# A Helical Minibinder for a SnoaL-like Protein

The target was a SnoaL-like domain-containing protein from the fungal group leotiomyceta.

Target sequence: MGYNIESTEWPAIAMSTEAKTLIETFFTLMDDPSDGVGDKLADEIFTHDGILCGGLGVAVGTTEIRKCRQNAWDLIKIRRHVVKKVYVHDKDAMDLLLIGNAEMVLANEKSISGEFTARILFSNGIDQKKRIQTYQVWSDSAPMREALQAGSE

Starting binder, 89 residues: SLLSDPLLKEAALDMVEYLLMAHIGQPGDARRKAARALREVFRRYGEERGSEAVMEMLERIMDYLGLSEEKRERIRRALREFIREVAAQ

A model of the two together, with the target as the first chain:
């Protein structure tokens, strides 16, 4: 169990090990700069009609999700997502909200951080494994924009 | 500096956000936001002067971040293409 969920406050309704592992793996991949991440997101993490919504943009379906991380590391050297607390909407823990903290090291080695909130909707894939049907994040862009604005002065 | 205008800074930052989203298939709101900001730059400064000012702001941001020349050229090419698309609308 890695840093993404080792200190997570889980809800009183028991969540399956499968669900917790899927959350951990998703954030591990979001923190992973390697070339194969898009394939894993598309083929192993999301359903075939999955939705990955990252603020102002969205990837829908396997093809778009596979290439959604192509430019993710152009400005950012390191990402570290930590899930702080998880809330469930339903008794089966298939629809949840989470609060987390994201730390980033920019290409010039400066660090920024901020809290984020995300919704995760699970579904079963055609291979009978639990997958993410929808991931949607909300966060404050001010730390990143302020860091980039320093360069425009 | 001539580049102290908040409109130019915001347009450059919006265009950077668009580039980050351009490869996810449906950049949607990011593209519209960047296009809107760039059109406002065109209204204030004209197309040629506005484009030059936004690209100069981008160069400062890339210098600040210490990006490799390979990454810079890829970003320049993509943003110049975006500028041409918005100007043609």
């Amino acid at each position: 169990m890695g840093y993404n969920i080792e200190s997570t406050e889980w809800p009183a309704i028991a969540m399956s090990t499968e669900a917790k592992t899927l959350i951990e793996t998703f954030f591990t991949l979001m923190d992973d700069p390697s070339d194969g991440v898009g394939d894993k997101l598309a083929d192993e993490i999301f359903t075939h009609d999955g939705i990955l919504c990252g603020g102002l943009g969205v990837a829908v379906g396997t093809t778009e999700i596979r290439k959604c991380r192509q430019n993710a590391w152009d400005l950012i050297k390191i990402r570290r997502h930590v899930v702080k607390k998880v809330y469930v909407h339903d008794k089966d823990a298939m629809d949840l909200l989470l609060i987390g903290n994201a730390e980033m090291v920019l290409a010039n080695e400066k660090s920024i951080s901020g809290e984020f909130t995300a919704r995760i909707l699970f579904s079963n894939g055609i291979d009978q494994k639990k997958r993410i049907q929808t991931y949607q994040v909300w966060s404050d862009s001010a730390p990143m924009r302020e860091a980039l604005q320093a360069g425009s002065e | 500096s001539l580049l102290s205008d908040p409109l130019l800074k915001e347009a450059a930052l919006d265009m950077v956000e668009y580039l980050l989203m351009a490869h996810i298939g449906q950049p949607g709101d990011a593209r519209r936001k960047a296009a809107r900001a760039l059109r406002e730059v065109f209204r204030r400064y004209g197309e040629e002067r506005g484009s030059e000012a936004v690209m100069e702001m981008l160069e400062r941001i890339m210098d600040y971040l210490g990006l490799s020349e390979e990454k810079r050229e890829r970003i320049r090419r993509a943003l110049r293409e975006f500028i041409r698309e918005v100007a043609a609308q």

The site included the target's C-terminal helix, bearing R145, L148, Q149 and S152, and its loops around G55, L75 and N108. The binder initially set acidic side chains from helix 1 against target R145, while helix 3 reached target N108. All structures and binding outcomes described here were computational estimates, and none was measured.

Each design introduced substitutions into the parent sequence, the best binder up to that point. Substitutions always refer to the binder.

## Helix 1, its adjoining loop and helix 3

Design 1 combined I24→L in helix 1, Q26→V in the following loop and I61→S in helix 3. Predicted affinity was far lower. I24 had rested against target G57, V58 and C68, Q26 had shared a backbone hydrogen bond with V58, and I61 had grazed the target's terminal helix. The new binder could not be placed reliably, so its contacts offered no explanation.

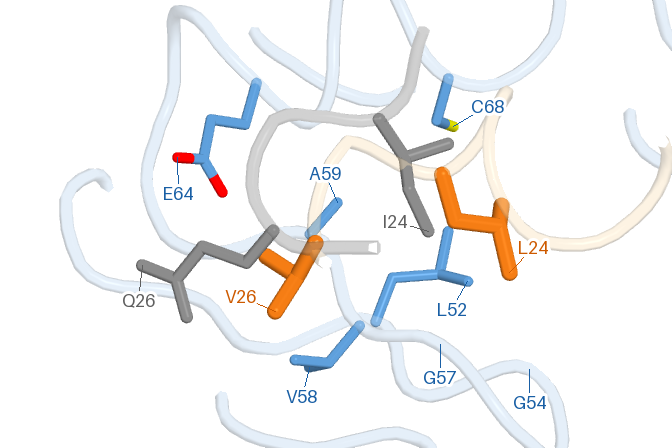
I24→L and Q26→V near target G57, V58 and C68, with old side chains gray, new ones orange and target residues blue. Each close-up shows one of several predicted models, with close polar atoms joined by dashes; the text goes by what most predictions agree on, which may be fewer bonds.

Design 2, with L13→V in helix 1, P27→A in the loop and R60→E in helix 3, was less likely to bind, by the model. The shorter V13 kept target L148 and Q149 but lost R145, whose salt bridge with binder E10 also disappeared. Positions 27 and 60 made only glancing contacts, so reduced reach at 13 may have contributed.

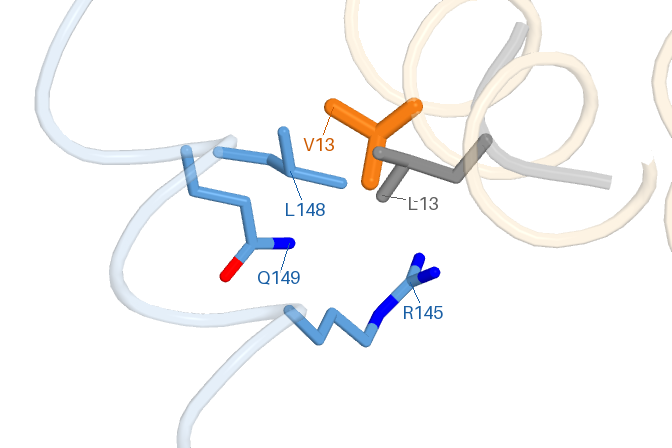
L13→V beside target R145, L148 and Q149.

In design 3, P27→A accompanied Y64→S in helix 3 and R74→N in helix 4. The calculation disfavored it. Y64 had lain against target K110, A150 and G151, whereas serine met only S152 in a shifted pose. Binder N74 hydrogen-bonded to target N71 and D74 but, being neutral, could not preserve the salt bridge to D74.

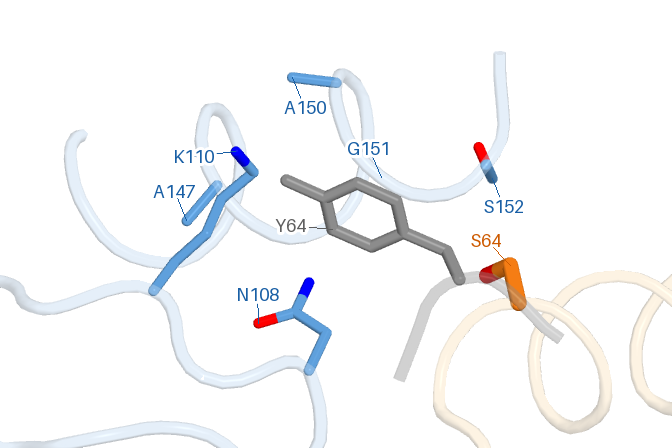
Y64→S among target N108, K110, A150, G151 and S152.

Design 4 paired I24→V with L67→I, in the loop after helix 3, and was expected to hurt binding. Residue 67 stayed against target L75, but the smaller V24 lost target G57, V58 and C68 and only brushed S139. Lost packing at 24 was a plausible cause.

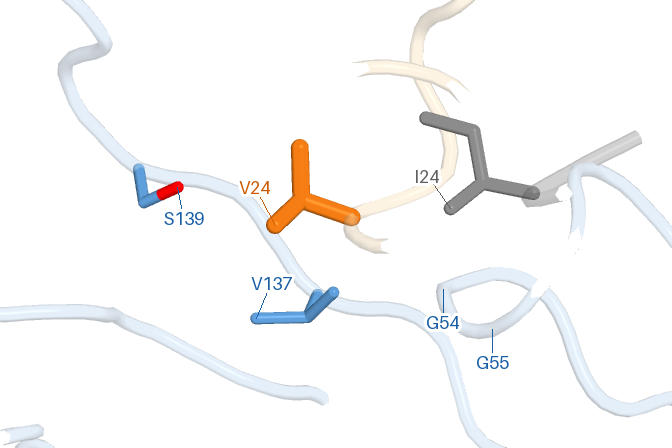
I24→V near target G55, V137 and S139, with the old binder overlaid on the new pose.

Design 5 introduced L20→K, Y64→R and K71→N in helices 1, 3 and 4. By the model, it was far less likely to bind. Of the original residues, only Y64 had engaged the target substantially. No dependable binding arrangement emerged, leaving the cause unresolved.

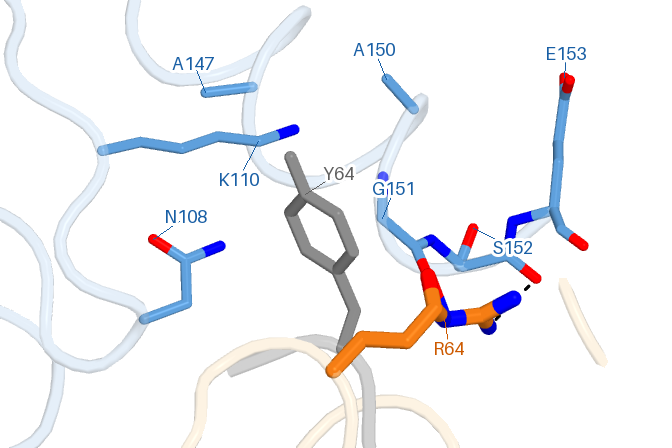
Y64→R near target N108, K110, A150 and G151.

With H23→Q in helix 1 and Q26→V, design 6 left predicted affinity about unchanged. Q23 hydrogen-bonded to the backbone of target N71, which histidine had only skimmed. V26 leaned on target V137, and its backbone bond moved from V58 to G55. Valine was thus tolerable here, but the parent sequence was retained.

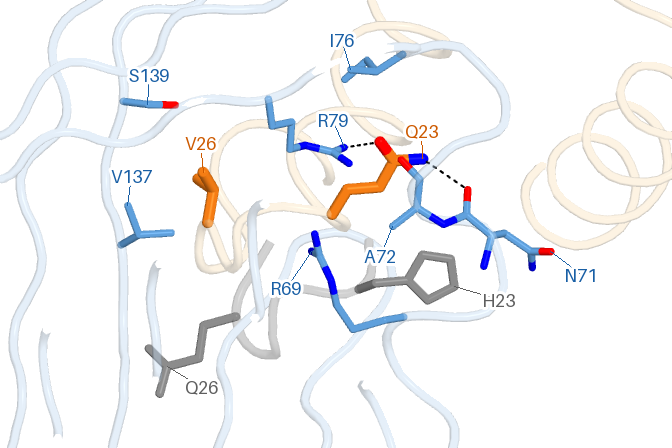
H23→Q and Q26→V near target N71 and V137, with the old binder overlaid on the new pose.

## Helix 1 against the target's C-terminal helix

Design 7 carried L13→F and E17→V in helix 1, along with R74→L, and its predicted affinity was lower. The pose shifted, and F13 traded target R145 for S152. V17 and L74 still touched target R145 and D74, respectively, but both salt bridges were gone. New packing by binder L19, L20 and M21 apparently did not compensate.

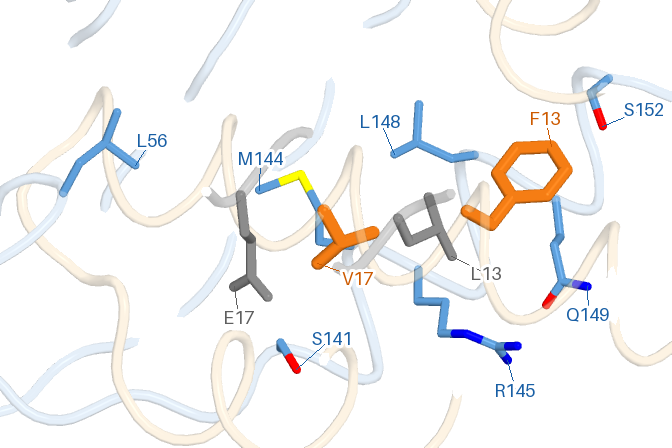
L13→F and E17→V facing target R145, L148, Q149 and S152.

Design 8 carried M21→L in helix 1 and Y45→W in helix 2, and its predicted affinity was far higher. M21 had hardly reached target G54, whereas L21 sat against M144 and R145 in a shifted pose. Binder E17 gained a hydrogen bond to target Q149, although binder E10 lost its salt bridge.

Leucine can pack against both methionine and the hydrocarbon stem of arginine. Since neither residue at 45 made lasting contact, L21 was the likelier contributor, though an indirect effect of W45 could not be excluded. Both substitutions entered the parent sequence.

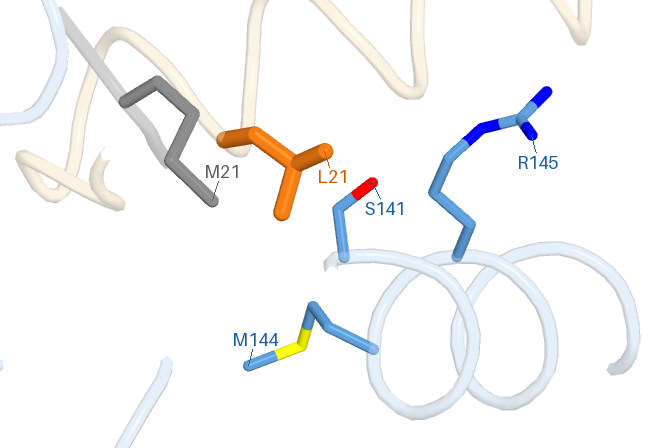
M21→L beside target S141, M144 and R145, with the old binder overlaid on the new pose.

Design 9, combining E17→Q with D29→N in the loop, was strongly disfavored by the calculation. E17 had formed a salt bridge with target R145 and a hydrogen bond with Q149. After the binder moved, Q17 lay against target L56, which binder N29 also grazed. Glutamine resembles glutamate in size, suggesting that charge mattered at 17.

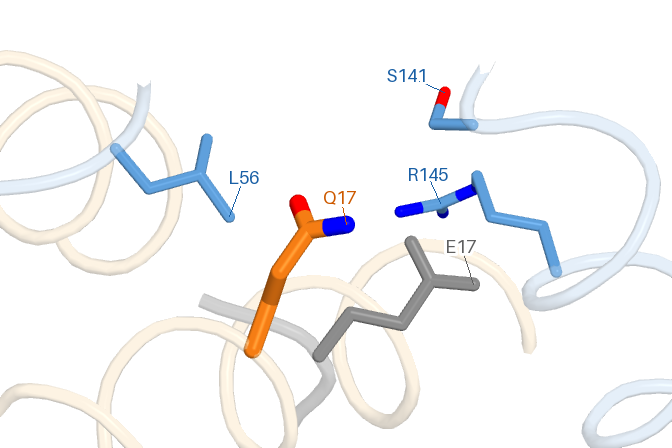
E17→Q near target L56, S141 and R145, with the old binder overlaid on the new pose.

The helix 1 substitutions of design 10, L13→I, E17→M and I24→P, were expected to hurt binding. In an altered pose, I13 and M17 both contacted target R145 and L148, but methionine could supply no salt bridge. P24 gave up the packing on target L75 and I76 that isoleucine made in the parent sequence. Proline, lacking a backbone NH, may also have disturbed the helix.

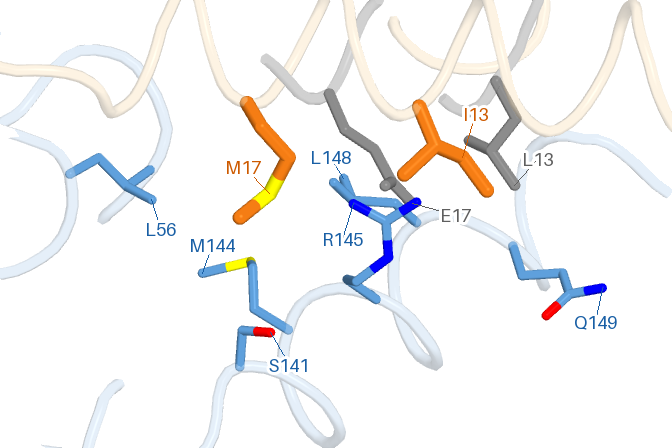
E17→M and L13→I near target L56, R145 and L148, with the old binder overlaid on the new pose.

## Helix 3 and the edges of the site

Design 11 placed A22→I, R31→H and L65→E in helices 1, 2 and 3. The model rated it much less likely to bind. I22 reached target G54 and R69, while position 31 stayed out of steady contact. L65 had shared a backbone bond with target N108; E65 hydrogen-bonded to that residue and touched target L75. However, the binder shifted and its E17 lost target Q149, so local gains may have come at the expense of helix 1.

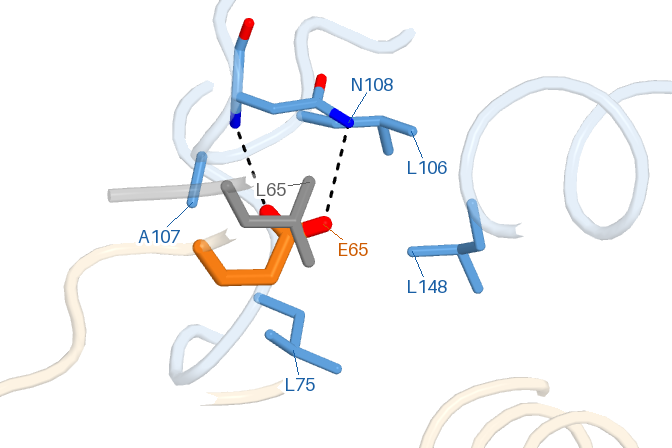
L65→E beside target L75, L106 and N108.

Predicted affinity fell sharply when design 12 combined the reversion L21→M with A30→S in helix 2 and R60→E. Methionine lost leucine's packing on target M144 and R145, E60 lost arginine's hydrogen bond to the backbone of target S152, and S30 made no lasting contact. The result supported a role for L21 without isolating it.

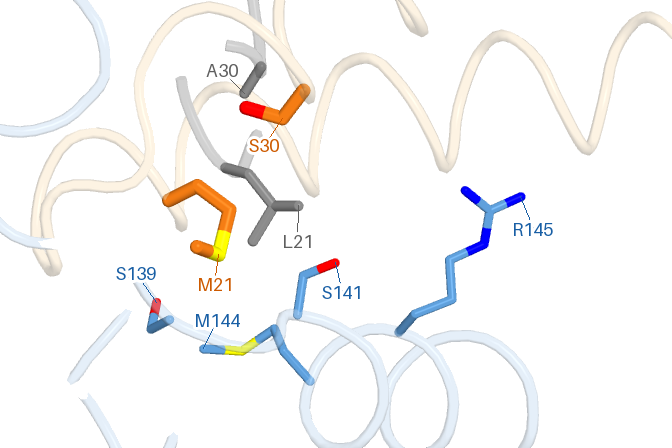
L21→M and A30→S, shown with target S141, M144 and R145.

Design 13 joined A22→E to Y64→L and was heavily disfavored by the calculation. A22 had scarcely touched target L56, whereas E22 formed a salt bridge with R69. L64 kept the backbone bond to target N108 and exchanged A150 for L148. As in design 11, a larger residue at 22 accompanied a shift that separated binder E17 from target Q149, possibly outweighing the new bridge.

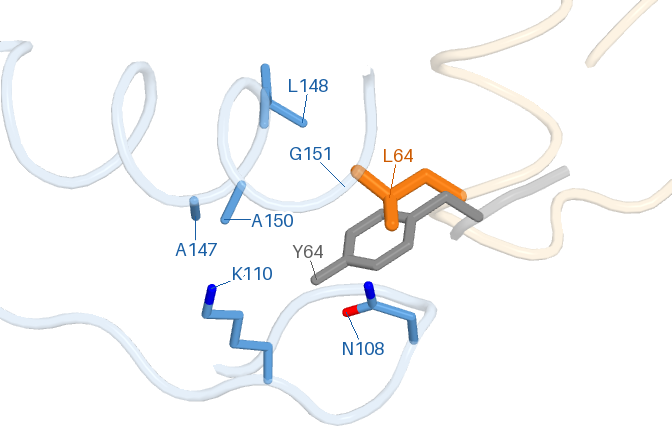
Y64→L among target N108, L148, A150 and G151.

In design 14, R60→Q and R74→F were expected to hurt binding greatly. Q60 no longer bonded to target S152, and F74 rested on target N71 in place of the salt bridge with D74. The pose changed, and binder K9 lost target S152 and E153. The arginines may have helped hold the binder's orientation.

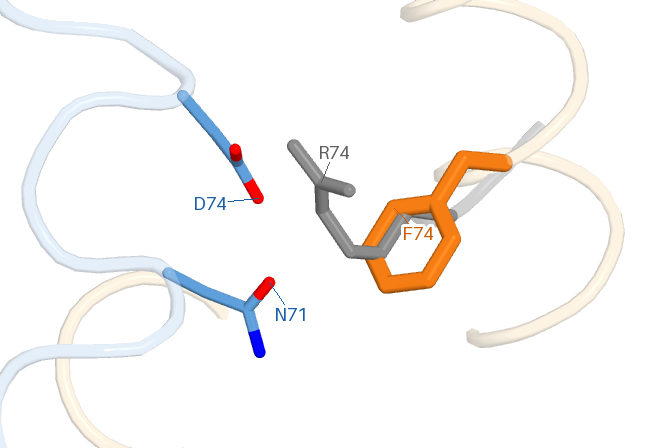
R74→F beside target N71 and D74.

## The target's G55 and N108 loops

Design 15 brought together L7→E in helix 1, Q26→M and A30→P. It was more likely to bind, by the model. M26 preserved glutamine's backbone bond to target G55 and added packing on M104, a suitable partner for a flexible nonpolar side chain. Binder G25 also gained a backbone bond to target G55. Position 7 remained out of steady contact and position 30 still only brushed G55, although proline might have stiffened the neighboring loop. The effects could not be separated, and all three substitutions joined the parent sequence.

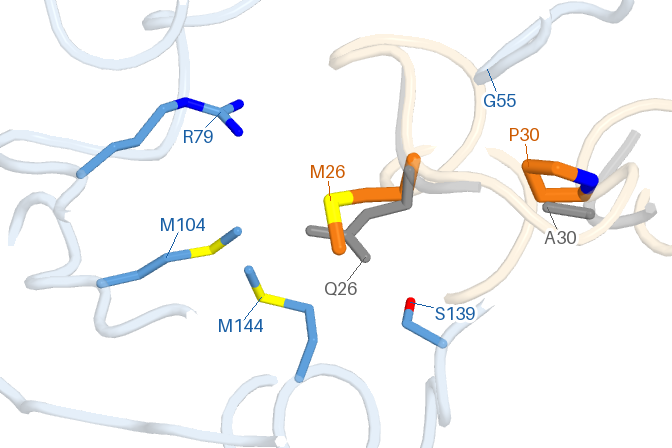
Q26→M and A30→P near target G55, R79 and M104.

Design 16 made I61→V and Y64→D in helix 3, with essentially no change in predicted affinity. Packing at 61 moved from target G151 to L148. D64 lost target K110 and A150 but kept its backbone bond to N108 and added another hydrogen bond there, perhaps offsetting the missing ring. Neither substitution was kept.

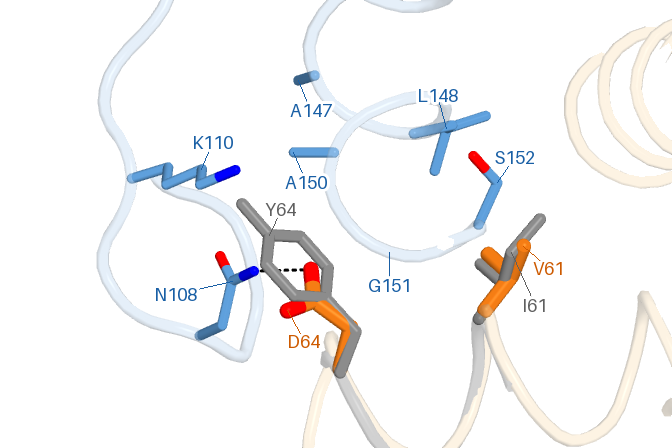
Y64→D and I61→V near target N108, L148 and G151.

## The interface as a whole

Design 15 was the best overall, with far higher predicted affinity than the starting binder. It carried L7→E, M21→L, Q26→M, A30→P and Y45→W.

Final sequence: SLLSDPELKEAALDMVEYLLLAHIGMPGDPRRKAARALREVFRRWGEERGSEAVMEMLERIMDYLGLSEEKRERIRRALREFIREVAAQ

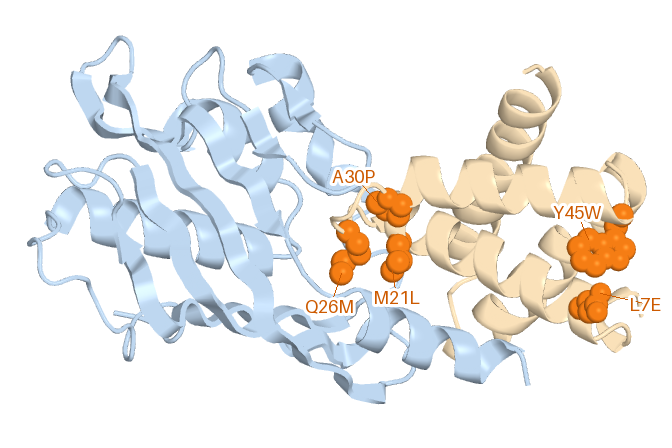
The final complex, with the target pale blue, the binder pale orange and side chains differing from the start as orange spheres.

The predictions favored a binder that surrounded target R145 with both charge and packing: acidic residues at 14 and 17, tyrosine at 18 and leucine at 21. Nonpolar side chains at 13, 20 and 24 extended this face along the target's terminal helix and onto its L75 and I76. In the adjoining loop, the preferred arrangement was backbone bonding from 25 and 26 to target G55, with methionine at 26 reaching target M104.

At the edges, the calculation favored arginines at 60 and 74, facing target S152 and D74, and backbone bonds from 64 and 65 to target N108. Tyrosine was retained at 64, although aspartate was tolerated alongside V61.

Disfavored designs removed the charge at 17 or 74, replaced R60, I24 or L65, restored methionine at 21, or enlarged A22. Each change came with others, so these cautions remained inferences. Overall, the predictions favored keeping helix 1 seated on target R145 and Q149 over adding peripheral contacts that moved it.